The target is small ribosomal subunit protein bS20: MANSKSALKRIRTSERNRLRNKSYKSAVRTLMKKYLQAVEEYAASPTPENKAVVDQRMSAAYSKIDKAVKRSVLHRNNGARKKARLAKALQQVASAS

The starting design is a 63-residue minibinder: SELERLRRALRETKAEMRRLDAMERAADDAGEPDSVVDSYDAQQVELIMTAAELALQIRELEQ

Here is the predicted structure of the unmutated complex.
């Protein structure tokens, strides 16, 4: 029952991977929320400055989602679904203006 | 008024987003399955889109 040296190594490796995955997932969530908040602000006040923030945050969110998919933190289908939701939000606001 | 109704709906939507964010963080910290954590995230994303739609409607009425 007691952990062997090999079993302890597996526990440490598994914990390191869990923390890495949590960090990627947290960053993706944060960037997506920041982008969608910028879309809301652009909808309320459609200025070139607010549009620039939308564009910047879209690029940052897409990049992080792509990295998370490449590192197998997110499944490819999950990454695609997240990107589609971001694009839909902007399309809805842009067509209203 | 319709404008006040929309403003209240927007405030309530933003308050619900904050509540869901807290629930998501708690679920993630407790080690709940990714499907549970992701469901809170998906709900927050839908509410942000709702908030954006409400902001557009409010802007239209304020003109």
């Amino acid at each position: 029952m007691a952990n062997s040296k090999s079993a302890l190594k597996r526990i440490r490796t598994s914990e390191r991977n869990r923390l890495r995955n949590k960090s990627y997932k947290s960053a993706v969530r944060t960037l997506m929320k920041k982008y969608l908040q910028a879309v809301e602000e652009y909808a309320a006040s459609p200025t070139p400055e607010n549009k620039a923030v939308v564009d910047q945050r879209m690029s940052a969110a897409y990049s992080k989602i792509d990295k998370a998919v490449k590192r197998s933190v997110l499944h490819r289908n999950n990454g695609a679904r997240k990107k589609a939701r971001l694009a839909k939000a902007l399309q809805q606001v842009a067509s209203a203006s | 008024s319709e404008l006040e109704r929309l403003r209240r709906a927007l405030r309530e939507t933003k308050a619900e987003m904050r509540r869901l964010d807290a629930m998501e963080r708690a679920a993630d910290d407790a080690g709940e399955p990714d499907s549970v954590v992701d469901s809170y995230d998906a709900q927050q994303v839908e509410l942000i889109m709702t908030a954006a739609e409400l902001a557009l409607q409010i802007r239209e009425l304020e003109q």

The site is largely helical and strongly basic. Acidic binder side chains pair with the target's Lys22, Lys25, Arg29, Lys33, Lys82 and Arg85, while the binder's second helix lies against the target's nonpolar Leu36, Ala43, Val93 and Ala96. All structures and changes in binding described here are computed, not measured. Each candidate is compared with its parent, the best design so far, and its mutations are carried forward only if it improves on that parent.

## Candidate 1: A42E

Ala42, on the binder's second helix, makes no lasting contact with the target. The binder with A42E should bind about as avidly as the parent. No reliable bound structure emerges to show what the glutamate does, and alanine stays.

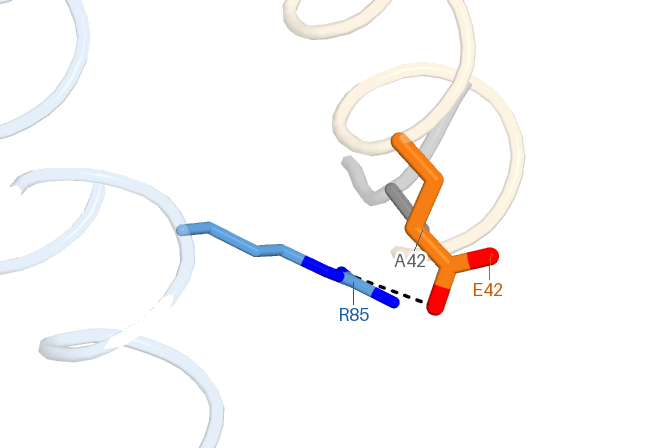
A42E is shown with target Arg85, with the old side chain in gray, the new one in orange and the target in blue. Only one of the repeated predictions is pictured each time, with dashes for its possible hydrogen bonds; the text goes by what most predictions agree on, which may be fewer bonds.

## Candidate 2: A55F

Binder Ala55 grazes the target's Glu40 and Ala44. The prediction makes A55F a loser for binding. The ring cannot be placed with confidence, but it may be too bulky for a position so near the target helix.

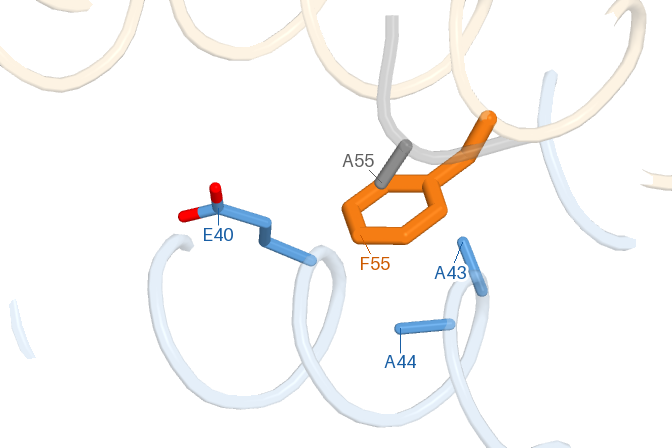
A55F is shown with target Glu40, Ala43 and Ala44.

## Candidate 3: D21E/D29A/E60L

Binder Asp21 and Asp29 form salt bridges with target Lys33 and Lys22 respectively, while binder Glu60 has no steady partner. Carrying D21E/D29A/E60L, the binder is predicted to outperform the parent by far, and it becomes the new parent.

Both bridges disappear, and Leu60 brushes target Ala96. Elsewhere, binder Asp38 pairs with target Arg29, and binder Asp41 switches from target Lys82 to Lys33. The gain may come from the leucine, the rearranged charge pairs or both.

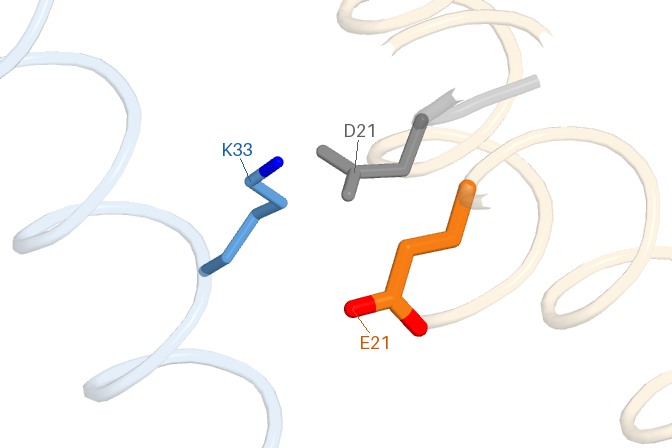
D21E is shown with target Lys33.

## Candidate 4: E24D/A55R/R59Y

Binder Glu24 pairs with target Arg29 and Lys33, and binder Ala55 rests on target Ala44. Binder Arg59 hydrogen-bonds to the target backbone at Ala43 and lies against its Pro46. In the E24D/A55R/R59Y variant, the predicted hold on the target is far weaker. The bound arrangement is uncertain, though lost polar contacts and crowding at position 55 could each contribute.

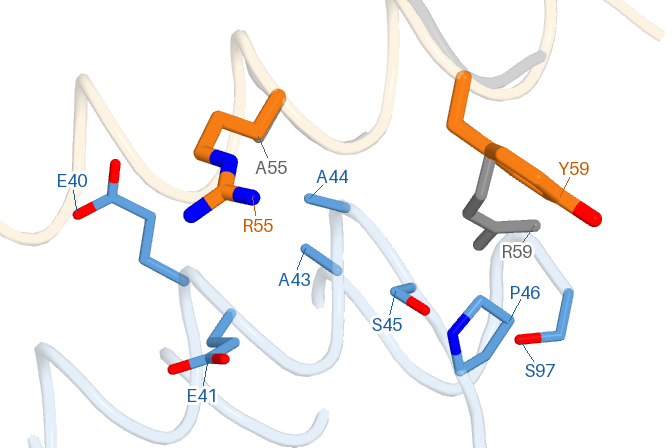
R59Y and A55R are laid onto the parent's pose, with target Glu40, Ala43, Ala44 and Pro46.

## Candidate 5: V45D/A51R/L56M

The binder's Val45 touches target Leu36, its Ala51 target Glu40, and its Leu56 target Val93 and Ala96. The binder with V45D/A51R/L56M should bind less avidly than the parent.

It docks differently: Asp45 pairs with target Arg81 and Lys82, Met56 meets target Glu40, and Arg51 sits near the like charge of target Lys33. The new salt bridges apparently do not make up for this repulsion and the displaced nonpolar packing.

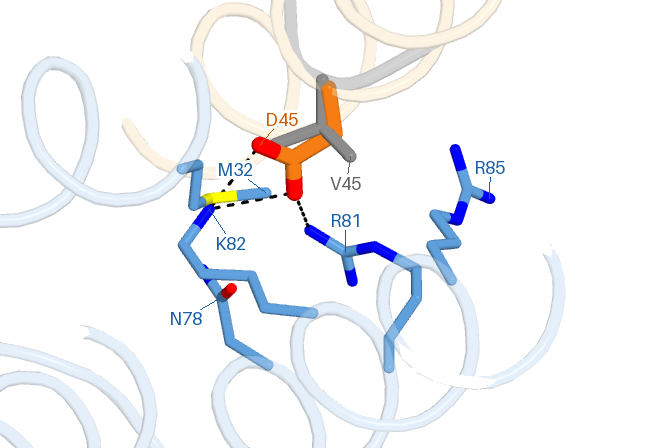
V45D is shown with target Arg81, Lys82 and Arg85, with the parent laid onto the new pose.

## Candidate 6: R59D

Binder Arg59 contacts the target's Ala43 backbone and Pro46 ring. R59D is a predicted loser for binding, by a wide margin. No dependable complex is found. Aspartate is short and cannot donate a hydrogen bond to a backbone carbonyl, so it probably forfeits both contacts.

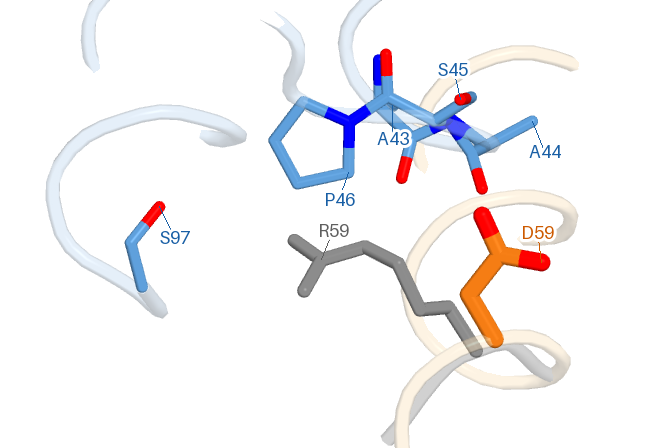
R59D is laid onto the parent's pose, with target Ala43, Ala44 and Pro46.

## Candidate 7: D41E/M49P/A52V

The binder's Asp41 engages target Arg29 and Lys33, its Met49 covers target Leu36 and Ala89, and its Ala52 meets target Glu40. With D41E/M49P/A52V, the binder is expected to underperform the parent severely. Its placement is unresolved. Proline in mid-helix breaks backbone hydrogen bonding and is the likeliest cause, although the three effects are not separated.

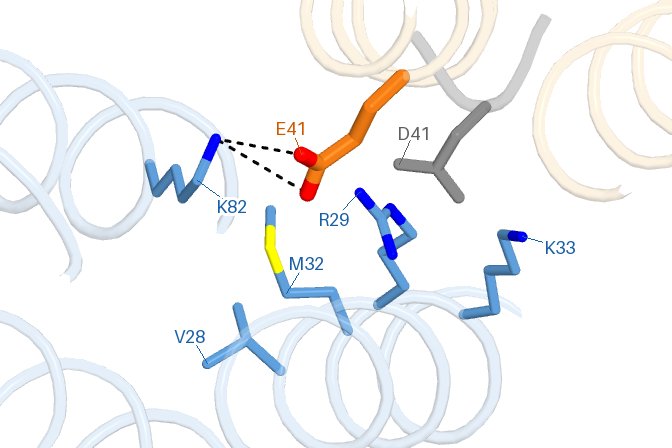
D41E is shown with target Arg29, Lys33 and Lys82.

## Candidate 8: L60V

Binder Leu60 makes only glancing contact with target Ala96. In the L60V variant, the computed hold is much weaker. Valine keeps no steady contact. Its shorter reach and lower helix propensity may matter, but losing so light a touch hardly explains so large an effect.

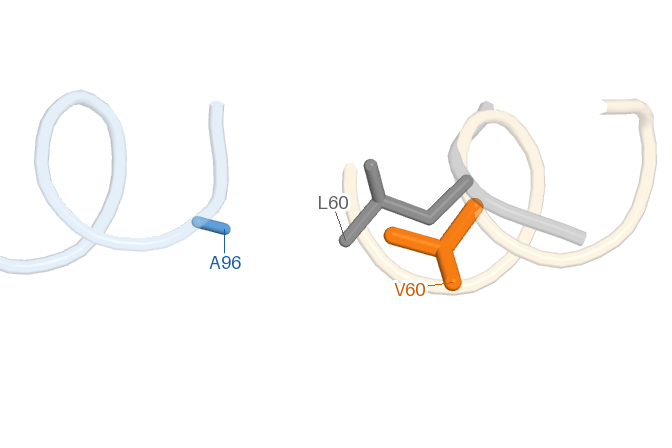
L60V is shown with target Ala96.

## Candidate 9: A51K

Binder Ala51 sits against target Glu40. The binder with A51K should bind far less avidly than the parent. Lysine could in principle pair with that glutamate, but no convincing complex appears. Perhaps the close fit needs a small residue, or the basic target repels added positive charge here.

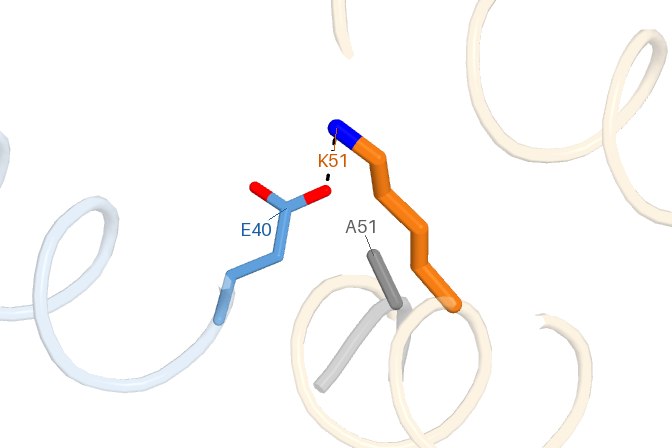
A51K is shown with target Glu40.

## Candidate 10: E46P

Binder Glu46 forms a salt bridge with target Arg85. E46P comes out as a heavy loser for predicted binding. The geometry is uncertain, but proline removes the negative charge and probably distorts the main binding helix as well.

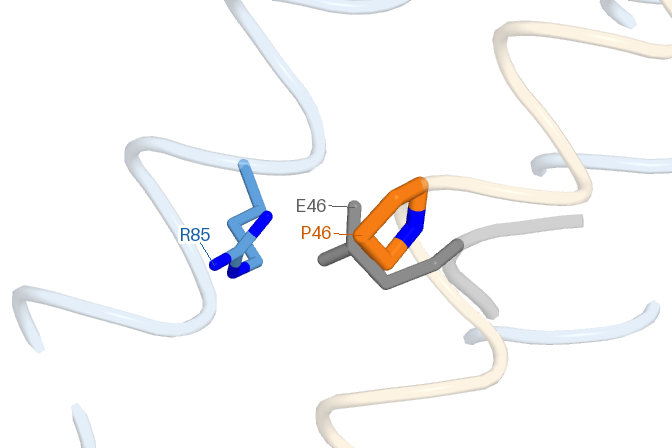
E46P is shown with target Arg85.

## Candidate 11: Q44Y/I48E/A52L

The binder's Gln44 leans on target Lys33, its Ile48 on target Lys33, Leu36 and Gln37, and its Ala52 on target Glu40. Carrying Q44Y/I48E/A52L, the binder is predicted to fall far short of the parent. New contacts cannot be assigned. Burying a carboxylate at position 48 is a plausible cost, though either larger neighbor may add to it.

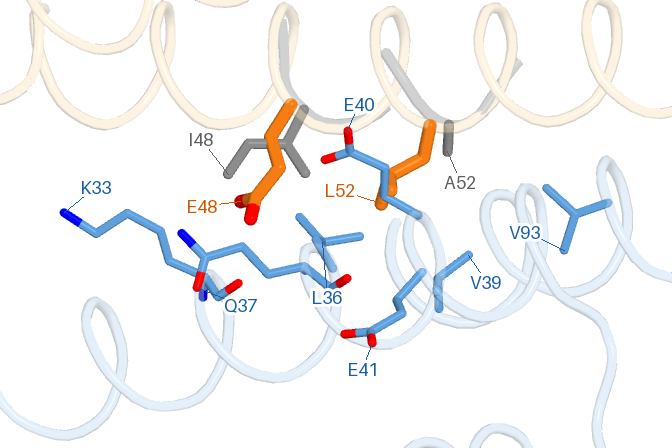
I48E and A52L are laid onto the parent's pose, with target Lys33, Leu36, Gln37 and Glu40.

## Candidate 12: V45D/I48F/E53S

Binder Val45 and Ile48 both touch target Leu36, and the isoleucine also reaches target Lys33 and Gln37. Binder Glu53 has no stable contact. In the V45D/I48F/E53S variant, the modelled hold is weaker.

The binder shifts. Asp45 pairs with target Arg81 and Lys82, Phe48 nestles among target Met32, Tyr35, Leu36, Arg85 and Leu86, and Ser53 skims target Gln92. Binder Glu24 and Asp38 lose their respective bridges to target Lys33 and Arg29. As in candidate 5, Asp45 may draw the helix into a poorer alignment.

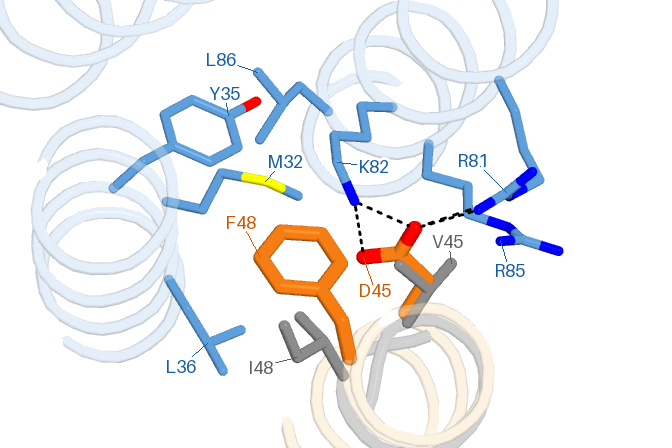
I48F and V45D are shown with target Tyr35, Leu36, Arg81 and Lys82, with the parent laid onto the new pose.

## Candidate 13: E46R/A52V/A55F

Binder Glu46 pairs with target Arg85, while binder Ala52 and Ala55 rest on target Glu40 and Ala44 respectively. The binder with E46R/A52V/A55F should bind much less avidly than the parent. No trustworthy structure results. Arg46 probably repels target Arg85, and A55F is already unfavorable alone in candidate 2. The valine's part cannot be read from this combination.

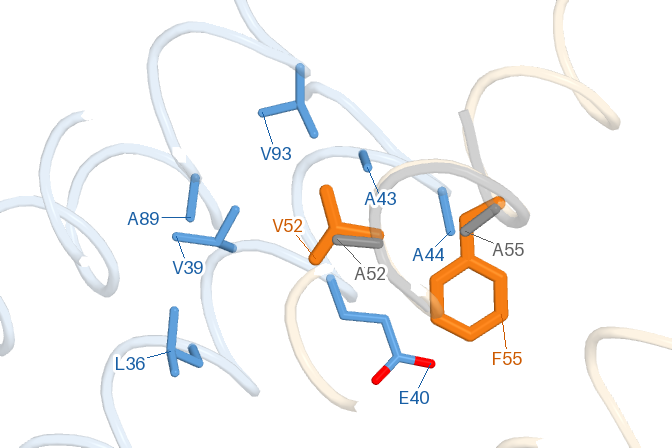
A55F and A52V are laid onto the parent's pose, with target Val39, Glu40, Ala43 and Ala44.

## Candidate 14: L56K/R59V/L60I

The binder's Leu56 covers target Val93 and Ala96, its Arg59 engages target Ala43 and Pro46, and its Leu60 grazes target Ala96. L56K/R59V/L60I is predicted to be a major loser for binding. The docking is unclear. Placing a charge on a nonpolar patch and removing arginine's hydrogen bond are both likely penalties.

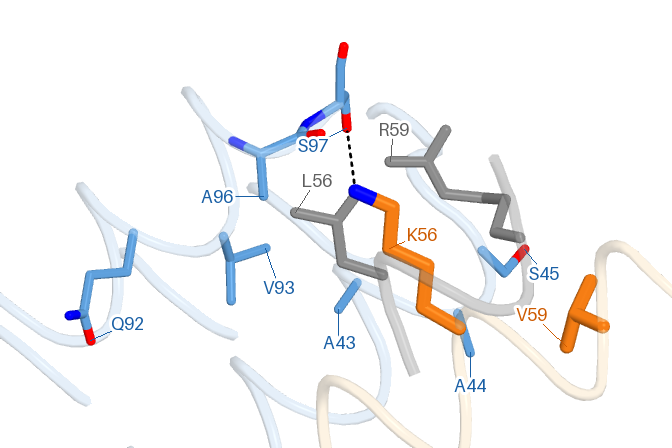
L56K and R59V are shown with target Ala43, Ala44, Val93 and Ala96.

## Candidate 15: Q44R/V45A/L56F

The binder's Gln44 contacts target Lys33, its Val45 target Leu36, and its Leu56 target Val93 and Ala96. With Q44R/V45A/L56F, the binder is expected to trail the parent by far. Without a reliable complex, the causes are conjecture: Arg44 may repel target Lys33, Ala45 may leave a gap, and Phe56 may not fit.

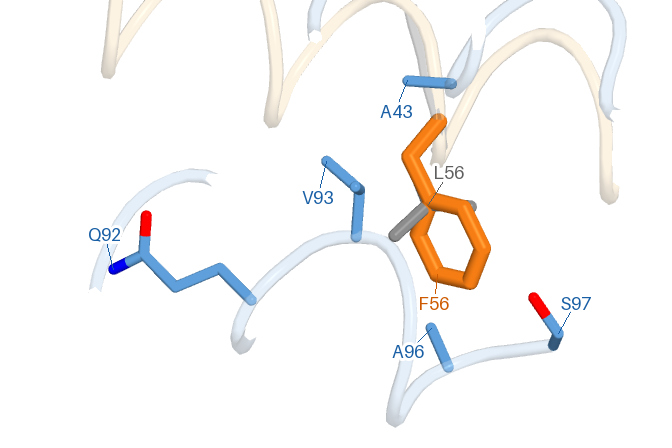
L56F is laid onto the parent's pose, with target Ala43, Val93 and Ala96.

## Candidate 16: A52V

Binder Ala52 lies against target Glu40. In the A52V variant, the predicted hold is far stronger, and this candidate becomes the parent.

Val52 keeps that contact and also reaches target Val39, while binder Val37 settles on target Arg29. The added methyl groups probably fill spare nonpolar space. The losses in candidates 7 and 13 therefore seem to stem from the accompanying mutations.

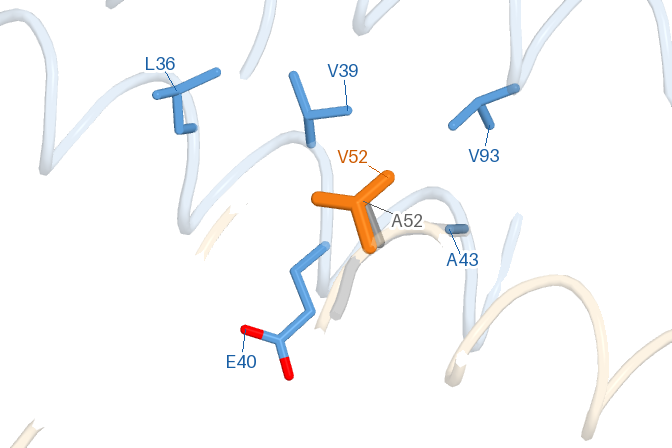
A52V is shown with target Leu36, Val39, Glu40 and Val93.

## Candidate 17: E46P/V52I/L60E

The binder's Glu46 pairs with target Arg85, its Val52 touches target Val39 and Glu40, and its Leu60 brushes target Ala96. The binder with E46P/V52I/L60E should bind far less avidly than the parent.

Ile52 preserves valine's contacts, but Pro46 and Glu60 have no steady partners, and binder Asp41, Gln44 and Ile48 all release target Lys33. Candidates 8 and 10 point to positions 60 and 46 as the likely sources of the loss.

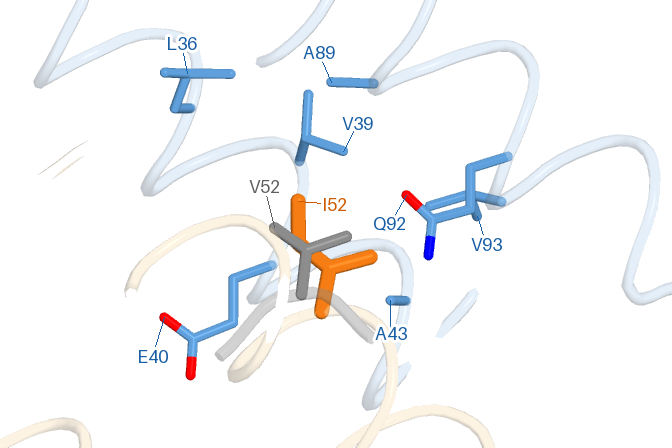
V52I is shown with target Leu36, Val39, Glu40 and Gln92.

## Candidate 18: M17R/R25K/V52I

On the binder's first helix, Met17 lightly touches target Gln37 and Arg25 has no regular partner. Binder Val52 meets target Val39 and Glu40. Carrying M17R/R25K/V52I, the binder is predicted to outperform the parent, and takes its place.

Arg17 replaces binder Lys14 in a salt bridge with target Glu40, Lys25 stays unengaged, and Ile52 touches the same residues as valine. The new bridge or fuller packing could explain the gain, but neither is tested alone.

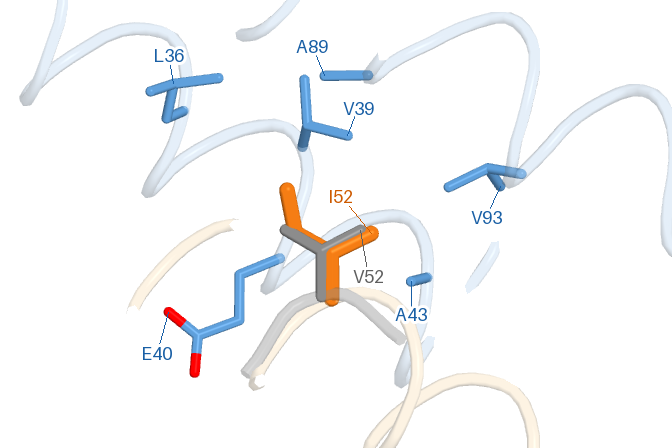
V52I is shown with target Val39, Glu40, Ala43 and Val93.

## Candidate 19: A42E/E46P/A55I

The binder's Ala42 has no lasting contact, its Glu46 pairs with target Arg85, and its Ala55 rests on target Ala43 and Ala44. The prediction makes A42E/E46P/A55I a loser for binding by a large margin.

Glu42 grazes target Arg29, and Ile55 lies across target Glu40, Ala43 and Ala44. Pro46 gives up the salt bridge, and binder Ile48 and Ala51 lose touch with target Lys33 and Glu40 respectively. Proline, unfavorable alone, is again the main suspect.

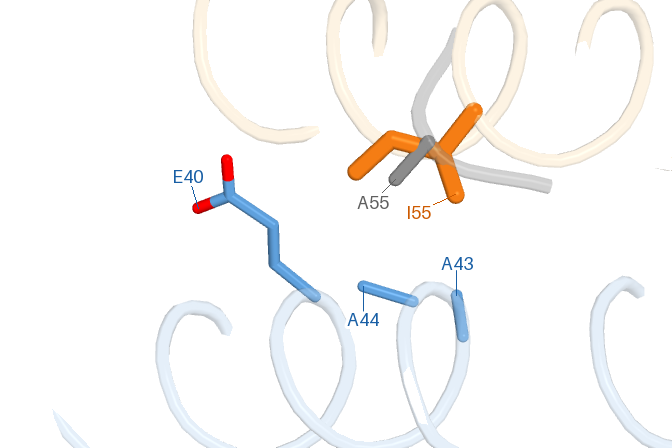
A55I is shown with target Glu40, Ala43 and Ala44.

## What the target asks of a binder

The best design overall is candidate 18, which carries M17R/D21E/R25K/D29A/A52I/E60L and is predicted to bind far more strongly than the starting design.

Its sequence is: SELERLRRALRETKAERRRLEAMEKAADAAGEPDSVVDSYDAQQVELIMTAIELALQIRLLEQ

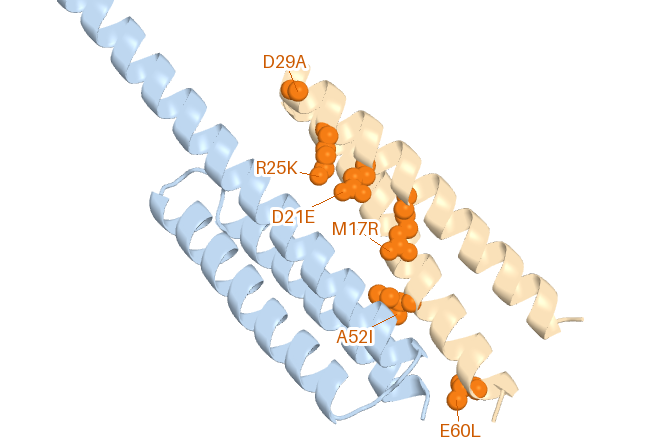
The final complex is shown with the target in pale blue, the binder in pale orange and the side chains that differ from the start as orange spheres.

The predictions favor an unbroken second helix with an aliphatic face. Binder Val45, Ile48 and Met49 cover target Leu36 and Ala89, and binder Leu56 covers target Ala43, Val93 and Ala96. Position 52 does best with valine or isoleucine against target Val39 and Glu40. Alanine is favored at 51 and 55, where the helices seem to approach closely, and leucine at 60.

Around this face, the predictions favor complementary charges. Binder Glu24, Asp28, Asp34, Asp38, Asp41 and Glu46 meet the target's Lys22, Lys25, Arg29, Lys33 and Arg85. Arginine suits position 17, opposite target Glu40, and position 59, where it reaches the target backbone.

The modelled losses argue against proline in the binding helix, a long basic side chain at 51, an aromatic ring at 55, and shortening Arg59 or Leu60. Less directly, since the evidence comes from combined mutations, they also argue against reversing the charge at 46 or putting charges at the nonpolar positions 45, 48 and 56.